# Fitting a minibinder to a MazG-like family protein

The surface this binder covers on its target, a MazG-like family protein from Streptomycetaceae, consists of a short loop and the helix that follows it. Hydrophobic side chains lie among charged ones along this stretch. The binder is a helical protein of 76 residues. All structures and changes in binding described here are a model's predictions, not measurements.

Target sequence: MTTPQTGTPLLFETIRKIKAKLDGLTPLERDLEVVMRIGKIGEEAGEVHEALTLALGQNPRKGKDPEGWTKVENELCDVVFTALVALETVSEDAEAKLAERLAYVSDRTLNLT

Starting binder: MSDEKLTIEDLLEFIKSHPDALDPEENRNTKALLEAMRGNDASEFFAIVDKASPETLSALRRLAAFIVQDYRRKQQ

Folding the sequences together gives this model.
């Protein structure tokens, strides 16, 4: 009996290594660490909004940033990675939890009438 | 420090003994967050989300990093 192939083992392996590195740099008690890591998602979401504003030219003092869409992409990736580190922090099996949630969202969304 | 984690009490004590480590607004907000987390009743628990602003969390990250680095430097 072998384990079925999973979708993103390299991604979650890398996220776990990143979390372990962060744990060593500033070791915090669990509840504080959870608050810090979940709160960082909000910070990264703010960076996406700022990058979007620049890409659309909606900040009159700064004008359009010619690399603004690249920055939007980078900040979106940062939101994803930060959320995955937080998920690793609170979940016993982050990969399984994400897969379970994806299946739920997929069923709900793809079956809209 | 190498087999211990910074606690809420460690951070509160550091802020009290180093009142100029953070600017006054950061100091006030960081203390409020840490004190809300120290409490166990439901009203303090809901306050944590309200107090966990990006600015306060950034200040707390900087403070925690400084404390850990200073401790490790002194152990060499």
């Amino acid at each position: 009996m072998t384990t079925p192939q999973t979708g993103t083992p390299l991604l979650f392996e890398t996220i776990r290594k990143i979390k372990a590195k962060l744990d060593g740099l500033t070791p915090l008690e669990r509840d504080l660490e959870v608050v810090m890591r979940i709160g960082k998602i909000g910070e990264e979401a703010g960076e996406v909004h700022e990058a979007l504003t620049l890409a659309l030219g909606q900040n009159p003092r700064k004008g359009k940033d010619p690399e603004g869409w690249t920055k939007v992409e980078n900040e979106l990736c940062d939101v994803v990675f930060t959320a995955l580190v937080a998920l690793e922090t609170v979940s016993e099996d982050a990969e399984a939890k994400l897969a379970e949630r994806l299946a739920y969202v997929s069923d709900r969304t793809l079956n809209l009438t | 420090m190498s087999d211990e984690k910074l606690t809420i009490e460690d951070l509160l004590e550091f802020i009290k003994s180093h009142p100029d480590a953070l600017d006054p607004e950061e100091n006030r907000n960081t203390k409020a967050l840490l004190e809300a987390m120290r409490g166990n009743d439901a009203s303090e628990f809901f306050a944590i989300v309200d107090k966990a602003s990006p600015e306060t969390l950034s200040a707390l990250r900087r403070l925690a990093a400084f404390i850990v680095q200073d401790y490790r430097r002194k152990q060499q």

Each variant is made from, and compared with, the best design so far, called the parent sequence. Swaps are always in the binder.

## Variant 1

What happens with L6→N, I8→E, M37→A and R72→S?

Prediction: The variant scores below the parent sequence, and the model cannot place it reliably. In the parent, binder L6 and I8 hydrogen-bond through the backbone to the target's P27–E29 loop, M37 rests on target D31, L32 and V35, and R72 bonds to the backbone of target G24. Losing three large hydrophobic side chains may hurt, but no swap can be singled out.

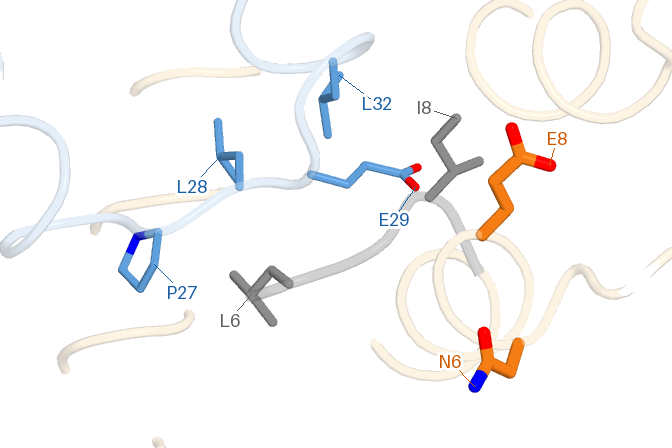
L6→N and I8→E, laid onto the parent's pose near target P27, L28, E29 and L32, with old side chains gray, new ones orange and target residues blue. Dashes in these pictures mark polar contacts in a single prediction; the text counts only contacts that most of the models share.

## Variant 2

How do K5→P, D23→T, F45→K and A47→E fare together?

Prediction: They score above the parent sequence and are carried forward. In the binder's opening loop, K5 touches target P27, L28 and E29, whereas proline touches only L28. In helix 3, K45 reaches target V35, where phenylalanine has no steady contact, and its neighbour F46 now meets target V35 and I38. Binder positions 23 and 47 stay off the interface. Closer engagement of helix 3 may explain the gain.

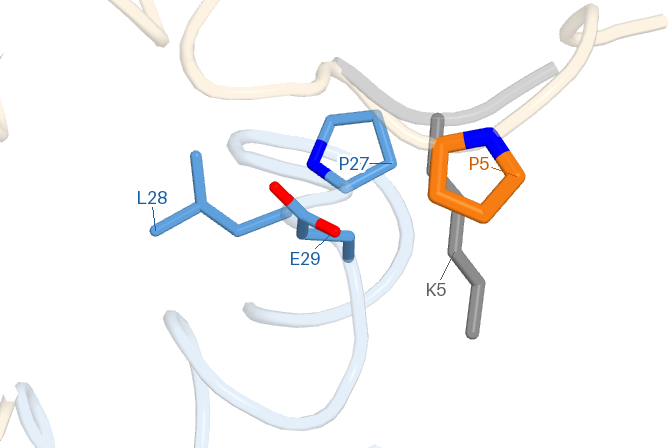
K5→P beside target P27, L28 and E29.

## Variant 3

What follows from K45→D, R61→A, A64→R and A65→Y?

Prediction: This combination scores below the parent sequence and has no dependable placement. Binder R61, in helix 4, loses the side chain that lies against target M36 and K40 and forms a salt bridge with target E43. Position 45 reverses its charge, and two alanines near target T26 become bulky. Any of these could contribute.

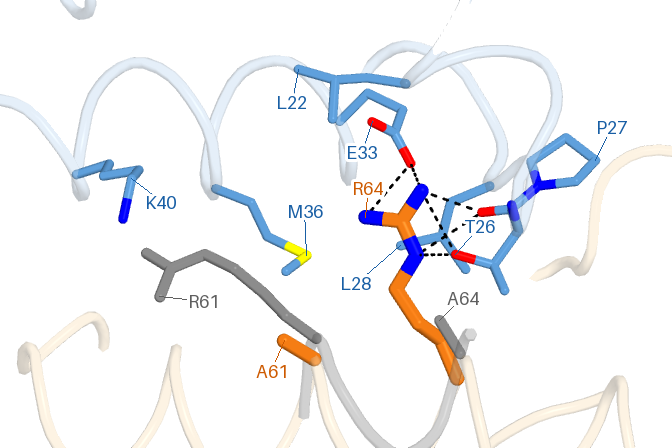
A64→R and R61→A near target T26, L28, M36 and K40.

## Variant 4

Where do P5→A, K45→R and R61→N leave the design?

Prediction: It scores below the parent sequence, again without a trustworthy model of the complex. Binder P5 normally touches target L28, and K45 touches target V35. Position 45 stays positive, but asparagine at 61 is too short and neutral to reproduce the salt bridge with target E43. That makes R61→N a suspect, though it is not tested alone.

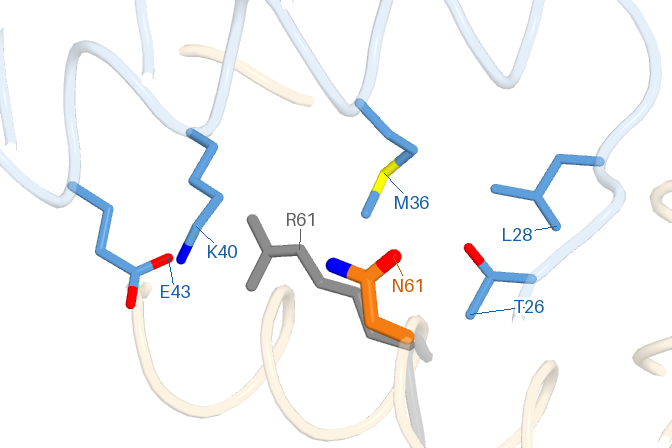
R61→N near target M36, K40 and E43.

## Variant 5

What does P5→A do by itself?

Prediction: It scores level with the parent sequence, so proline stays. The contact simply moves from target L28 to E29. This suggests that the previous loss comes from the swaps at binder positions 45 or 61.

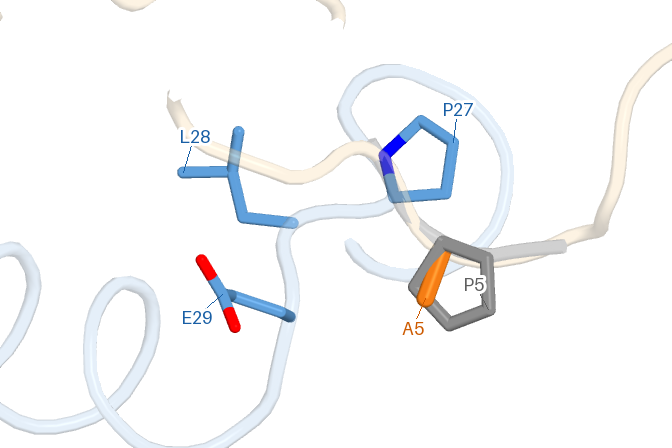
P5→A beside target P27, L28 and E29.

## Variant 6

What is the effect of F46→W in helix 3?

Prediction: The variant scores far above the parent sequence and replaces it. Tryptophan keeps phenylalanine's contacts with target V35 and I38 and extends to G39. Glycine has no side chain, so it probably leaves room for the broader ring to lie against the helix and bury more surface. Binder L57 also reaches target E43, and R61 gains a hydrogen bond to the backbone of target M36.

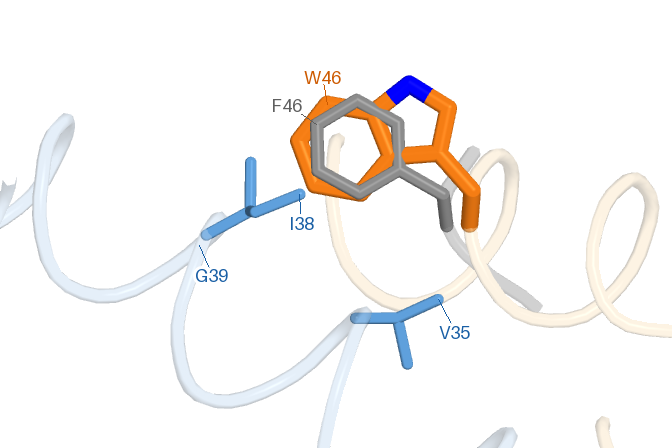
F46→W against target V35, I38 and G39.

## Variant 7

How does A64→E in helix 4 compare?

Prediction: It scores far below the parent sequence. Alanine sits against target T26, while glutamate meets the hydrophobic L28 instead. Binder V49, P54 and V68 lose their contacts with target M36, E43 and P27, respectively. Both the added size and a charge beside leucine could be unsettling the fit.

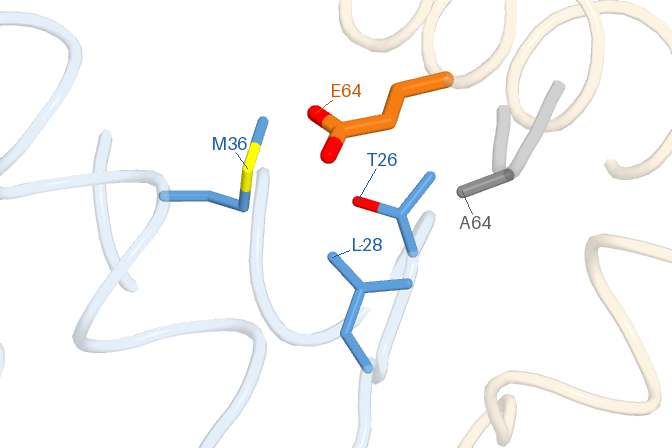
A64→E near target T26, L28 and M36.

## Variant 8

What comes of L6→Q, K45→R, P54→G and A65→M?

Prediction: Together they score far below the parent sequence. Binder Q6 keeps the backbone bonds to the target loop and adds contact with its P27 and L28. R45 trades packing on target D31 and V35 for a salt bridge with E29. Glycine at 54 nearly loses touch with target E43, and position 65 stays peripheral. The new contacts apparently fail to offset the lost packing.

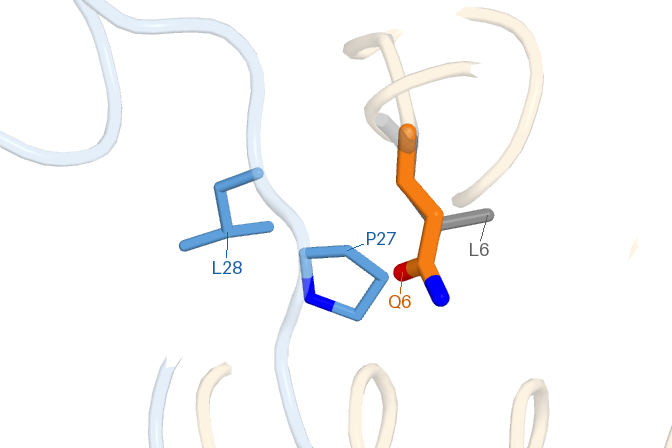
L6→Q beside target P27 and L28.

## Variant 9

What do L6→I, A42→V and A52→S change?

Prediction: The variant scores about the same as the parent sequence and is not kept. Isoleucine retains the backbone bonds and adds packing against target P27 and L28. Binder position 42 still touches target D31, and 52 has no steady partner. Extra contact does not guarantee a predicted gain.

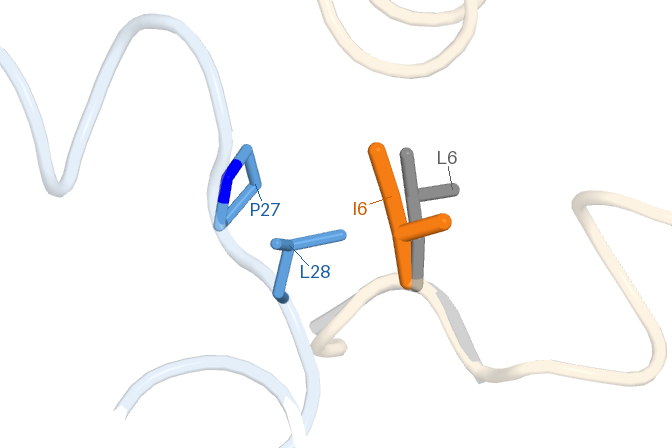
L6→I beside target P27 and L28.

## Variant 10

How does the model judge V68→A?

Prediction: It scores on a par with the parent sequence, which stands. Both residues touch target P27 from helix 4, so valine's extra methyl groups seem to add little.

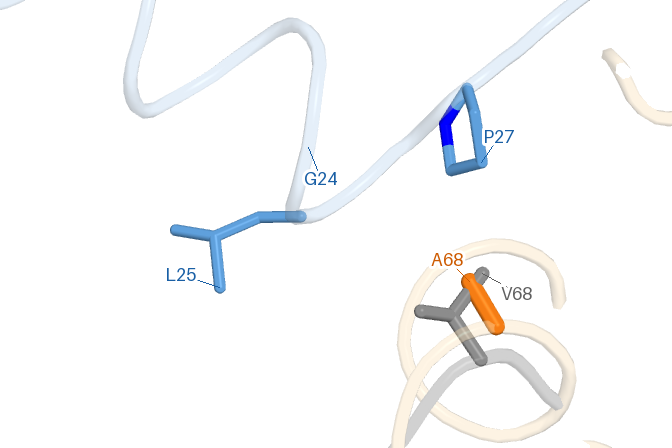
V68→A near target G24, L25 and P27.

## Variant 11

What happens with A65→G?

Prediction: The variant scores neither above nor below the parent sequence to any clear degree, and alanine stays. Either residue only grazes target L25 and T26. Glycine often weakens a helix, but no such cost shows here.

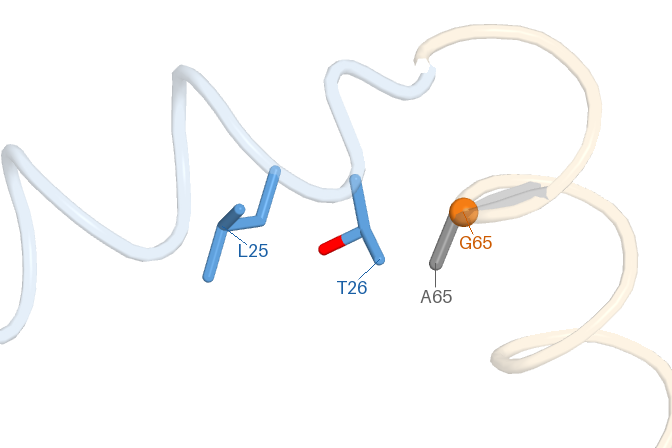
A65→G near target L25 and T26.

## Variant 12

How do L57→V, A65→K and R73→K fare?

Prediction: They score far below the parent sequence. Binder L57 spans target M36 and E43, but the shorter valine reaches only M36. Position 65 remains marginal and 73 stays off the interface. Valine's reduced reach and poorer suitability for helices make it a plausible cause, although all three swaps come together.

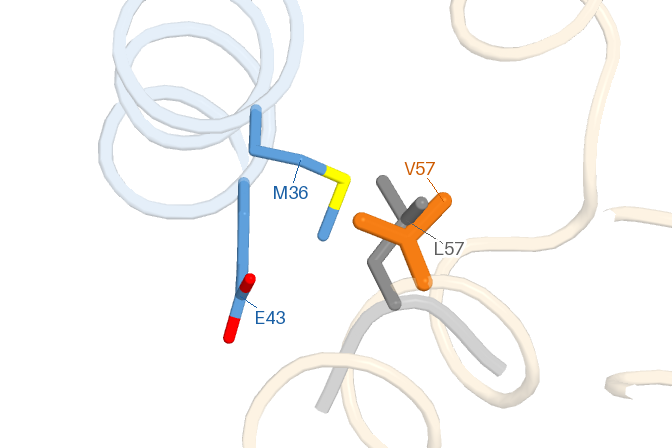
L57→V near target M36 and E43.

## Variant 13

What is the effect of A64→L?

Prediction: It scores far below the parent sequence. Like glutamate, leucine exchanges target T26 for L28. Binder V49 and L57 lose target M36, and P54 loses target E43. Since a charged and a hydrophobic replacement both fare badly, size is the likely problem: alanine seems to let helix 4 sit close.

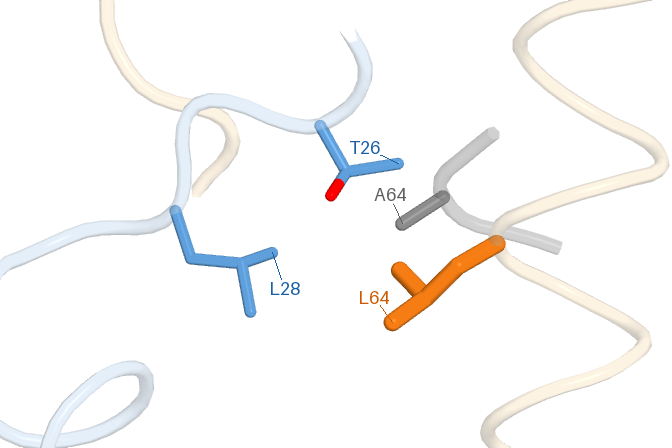
A64→L near target T26 and L28.

## Variant 14

What follows from M37→V, R61→W and V68→M?

Prediction: The set scores far below the parent sequence. Binder W61 touches target T26, L28 and M36, but lacks arginine's salt bridge and backbone hydrogen bond. Position 37, in helix 2, moves from target L32 to D31 and V35, while M68 stays on target P27. The binder shifts and W46 loses target V35 and I38, which may account for much of the drop.

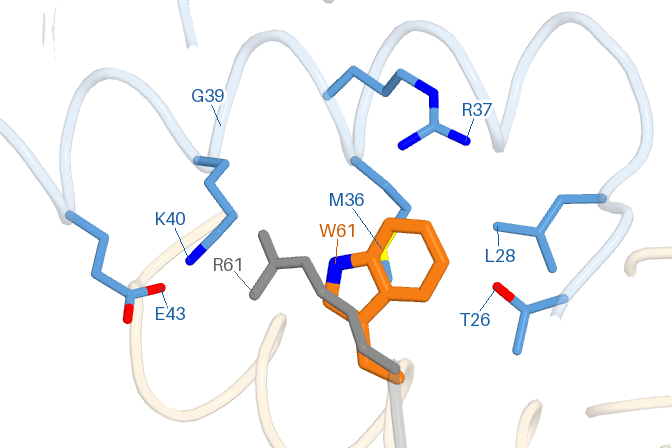
R61→W among target T26, L28, M36, K40 and E43.

## Variant 15

Where do K45→N, L57→M, R61→A and A64→V lead?

Prediction: The variant scores far below the parent sequence, and its position on the target is uncertain. It alters the side chains facing target V35 and M36, removes the salt bridge to target E43 and enlarges the alanine beside target T26. The result fits earlier losses involving binder positions 61 and 64 without isolating either.

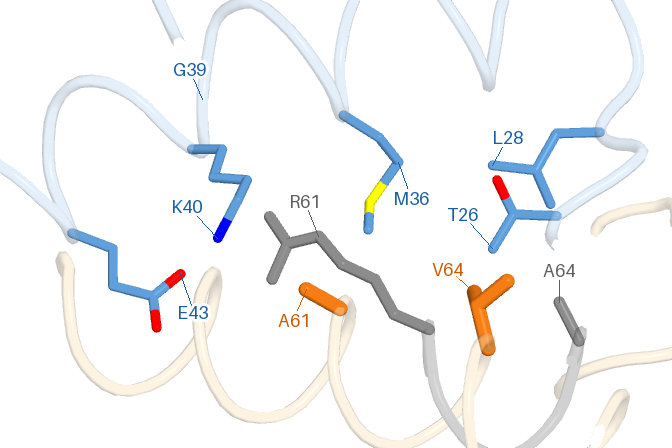
R61→A and A64→V near target T26, L28, M36 and E43.

## Variant 16

What do S2→P, L6→I and A42→L produce?

Prediction: This variant scores above the parent sequence and takes its place. Binder position 2 has no steady contact, I6 adds packing on target P27 and L28, and L42 touches target D31 as alanine does. Binder R61 gives up its backbone bond to target M36 but gains a hydrogen bond with T26 and a salt bridge with E33. L6→I also appears in the neutral variant 9, so it may not suffice, and the contacts leave the cause unresolved.

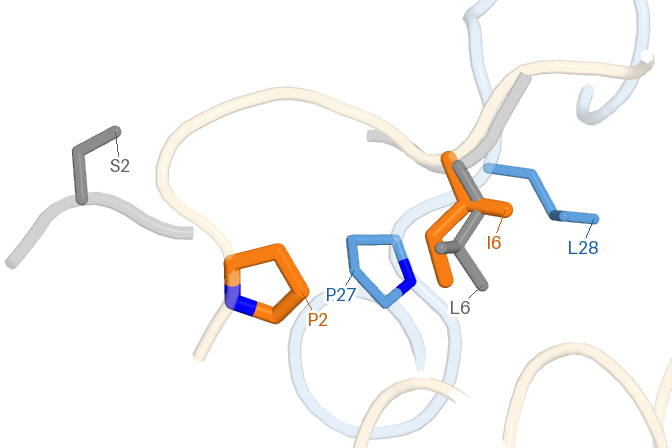
L6→I and S2→P, with target P27 and L28.

## Variant 17

How do T7→D, L42→V, P54→V and V68→A compare?

Prediction: They score far below the parent sequence. Binder D7 brings a negative charge next to target E29, and V42 loses target D31. V54 touches target G42 as well as E43, and A68 moves from target P27 to T26 as the binder shifts. V68→A is neutral in an earlier parent, so charge repulsion and the changes at 42 and 54 are likelier causes.

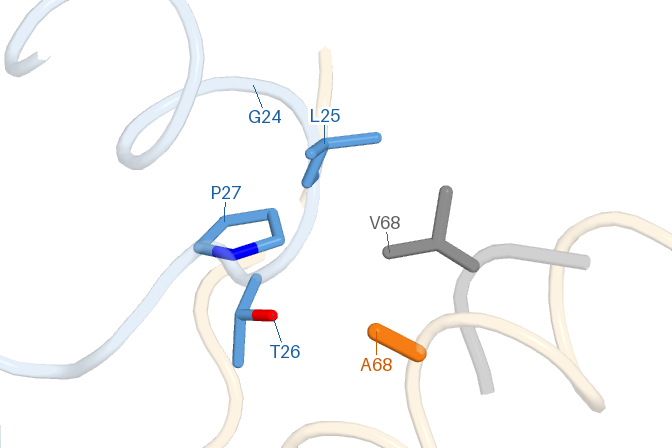
V68→A near target G24, L25, T26 and P27.

## What the target wants from a binder

The best design is variant 16, which carries the swaps of variants 2, 6 and 16. It scores far above the starting binder, with a confidently modelled interface.

Final binder: MPDEPITIEDLLEFIKSHPDALTPEENRNTKALLEAMRGNDLSEKWEIVDKASPETLSALRRLAAFIVQDYRRKQQ

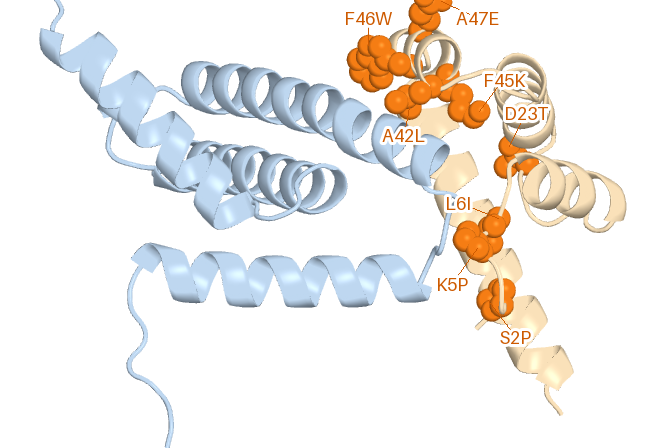
The final complex, with the target pale blue, the binder pale orange and side chains that differ from the start as orange spheres.

The predictions most clearly favor a broad aromatic ring at binder position 46, covering target V35, I38 and G39, and a small residue at 64, beside target T26 and L28. Single swaps support both preferences.

The remaining evidence comes from combined swaps and modelled contacts. Binder I6 and I8 hold the target's P27–E29 loop through backbone hydrogen bonds, while L57 and L60 provide hydrophobic cover for target M36. The higher-scoring designs keep lysine at binder position 45 against target V35, proline at 54 by target E43, and arginine at 61, whose long, positive side chain can pair with a target glutamate. Every variant that replaces this arginine scores below its parent.

Binder positions 5, 65 and 68 tolerate the smaller residues tried singly. The predictions argue against bulk at 64 and, less firmly, against shortening L57 or placing an acidic residue beside target E29.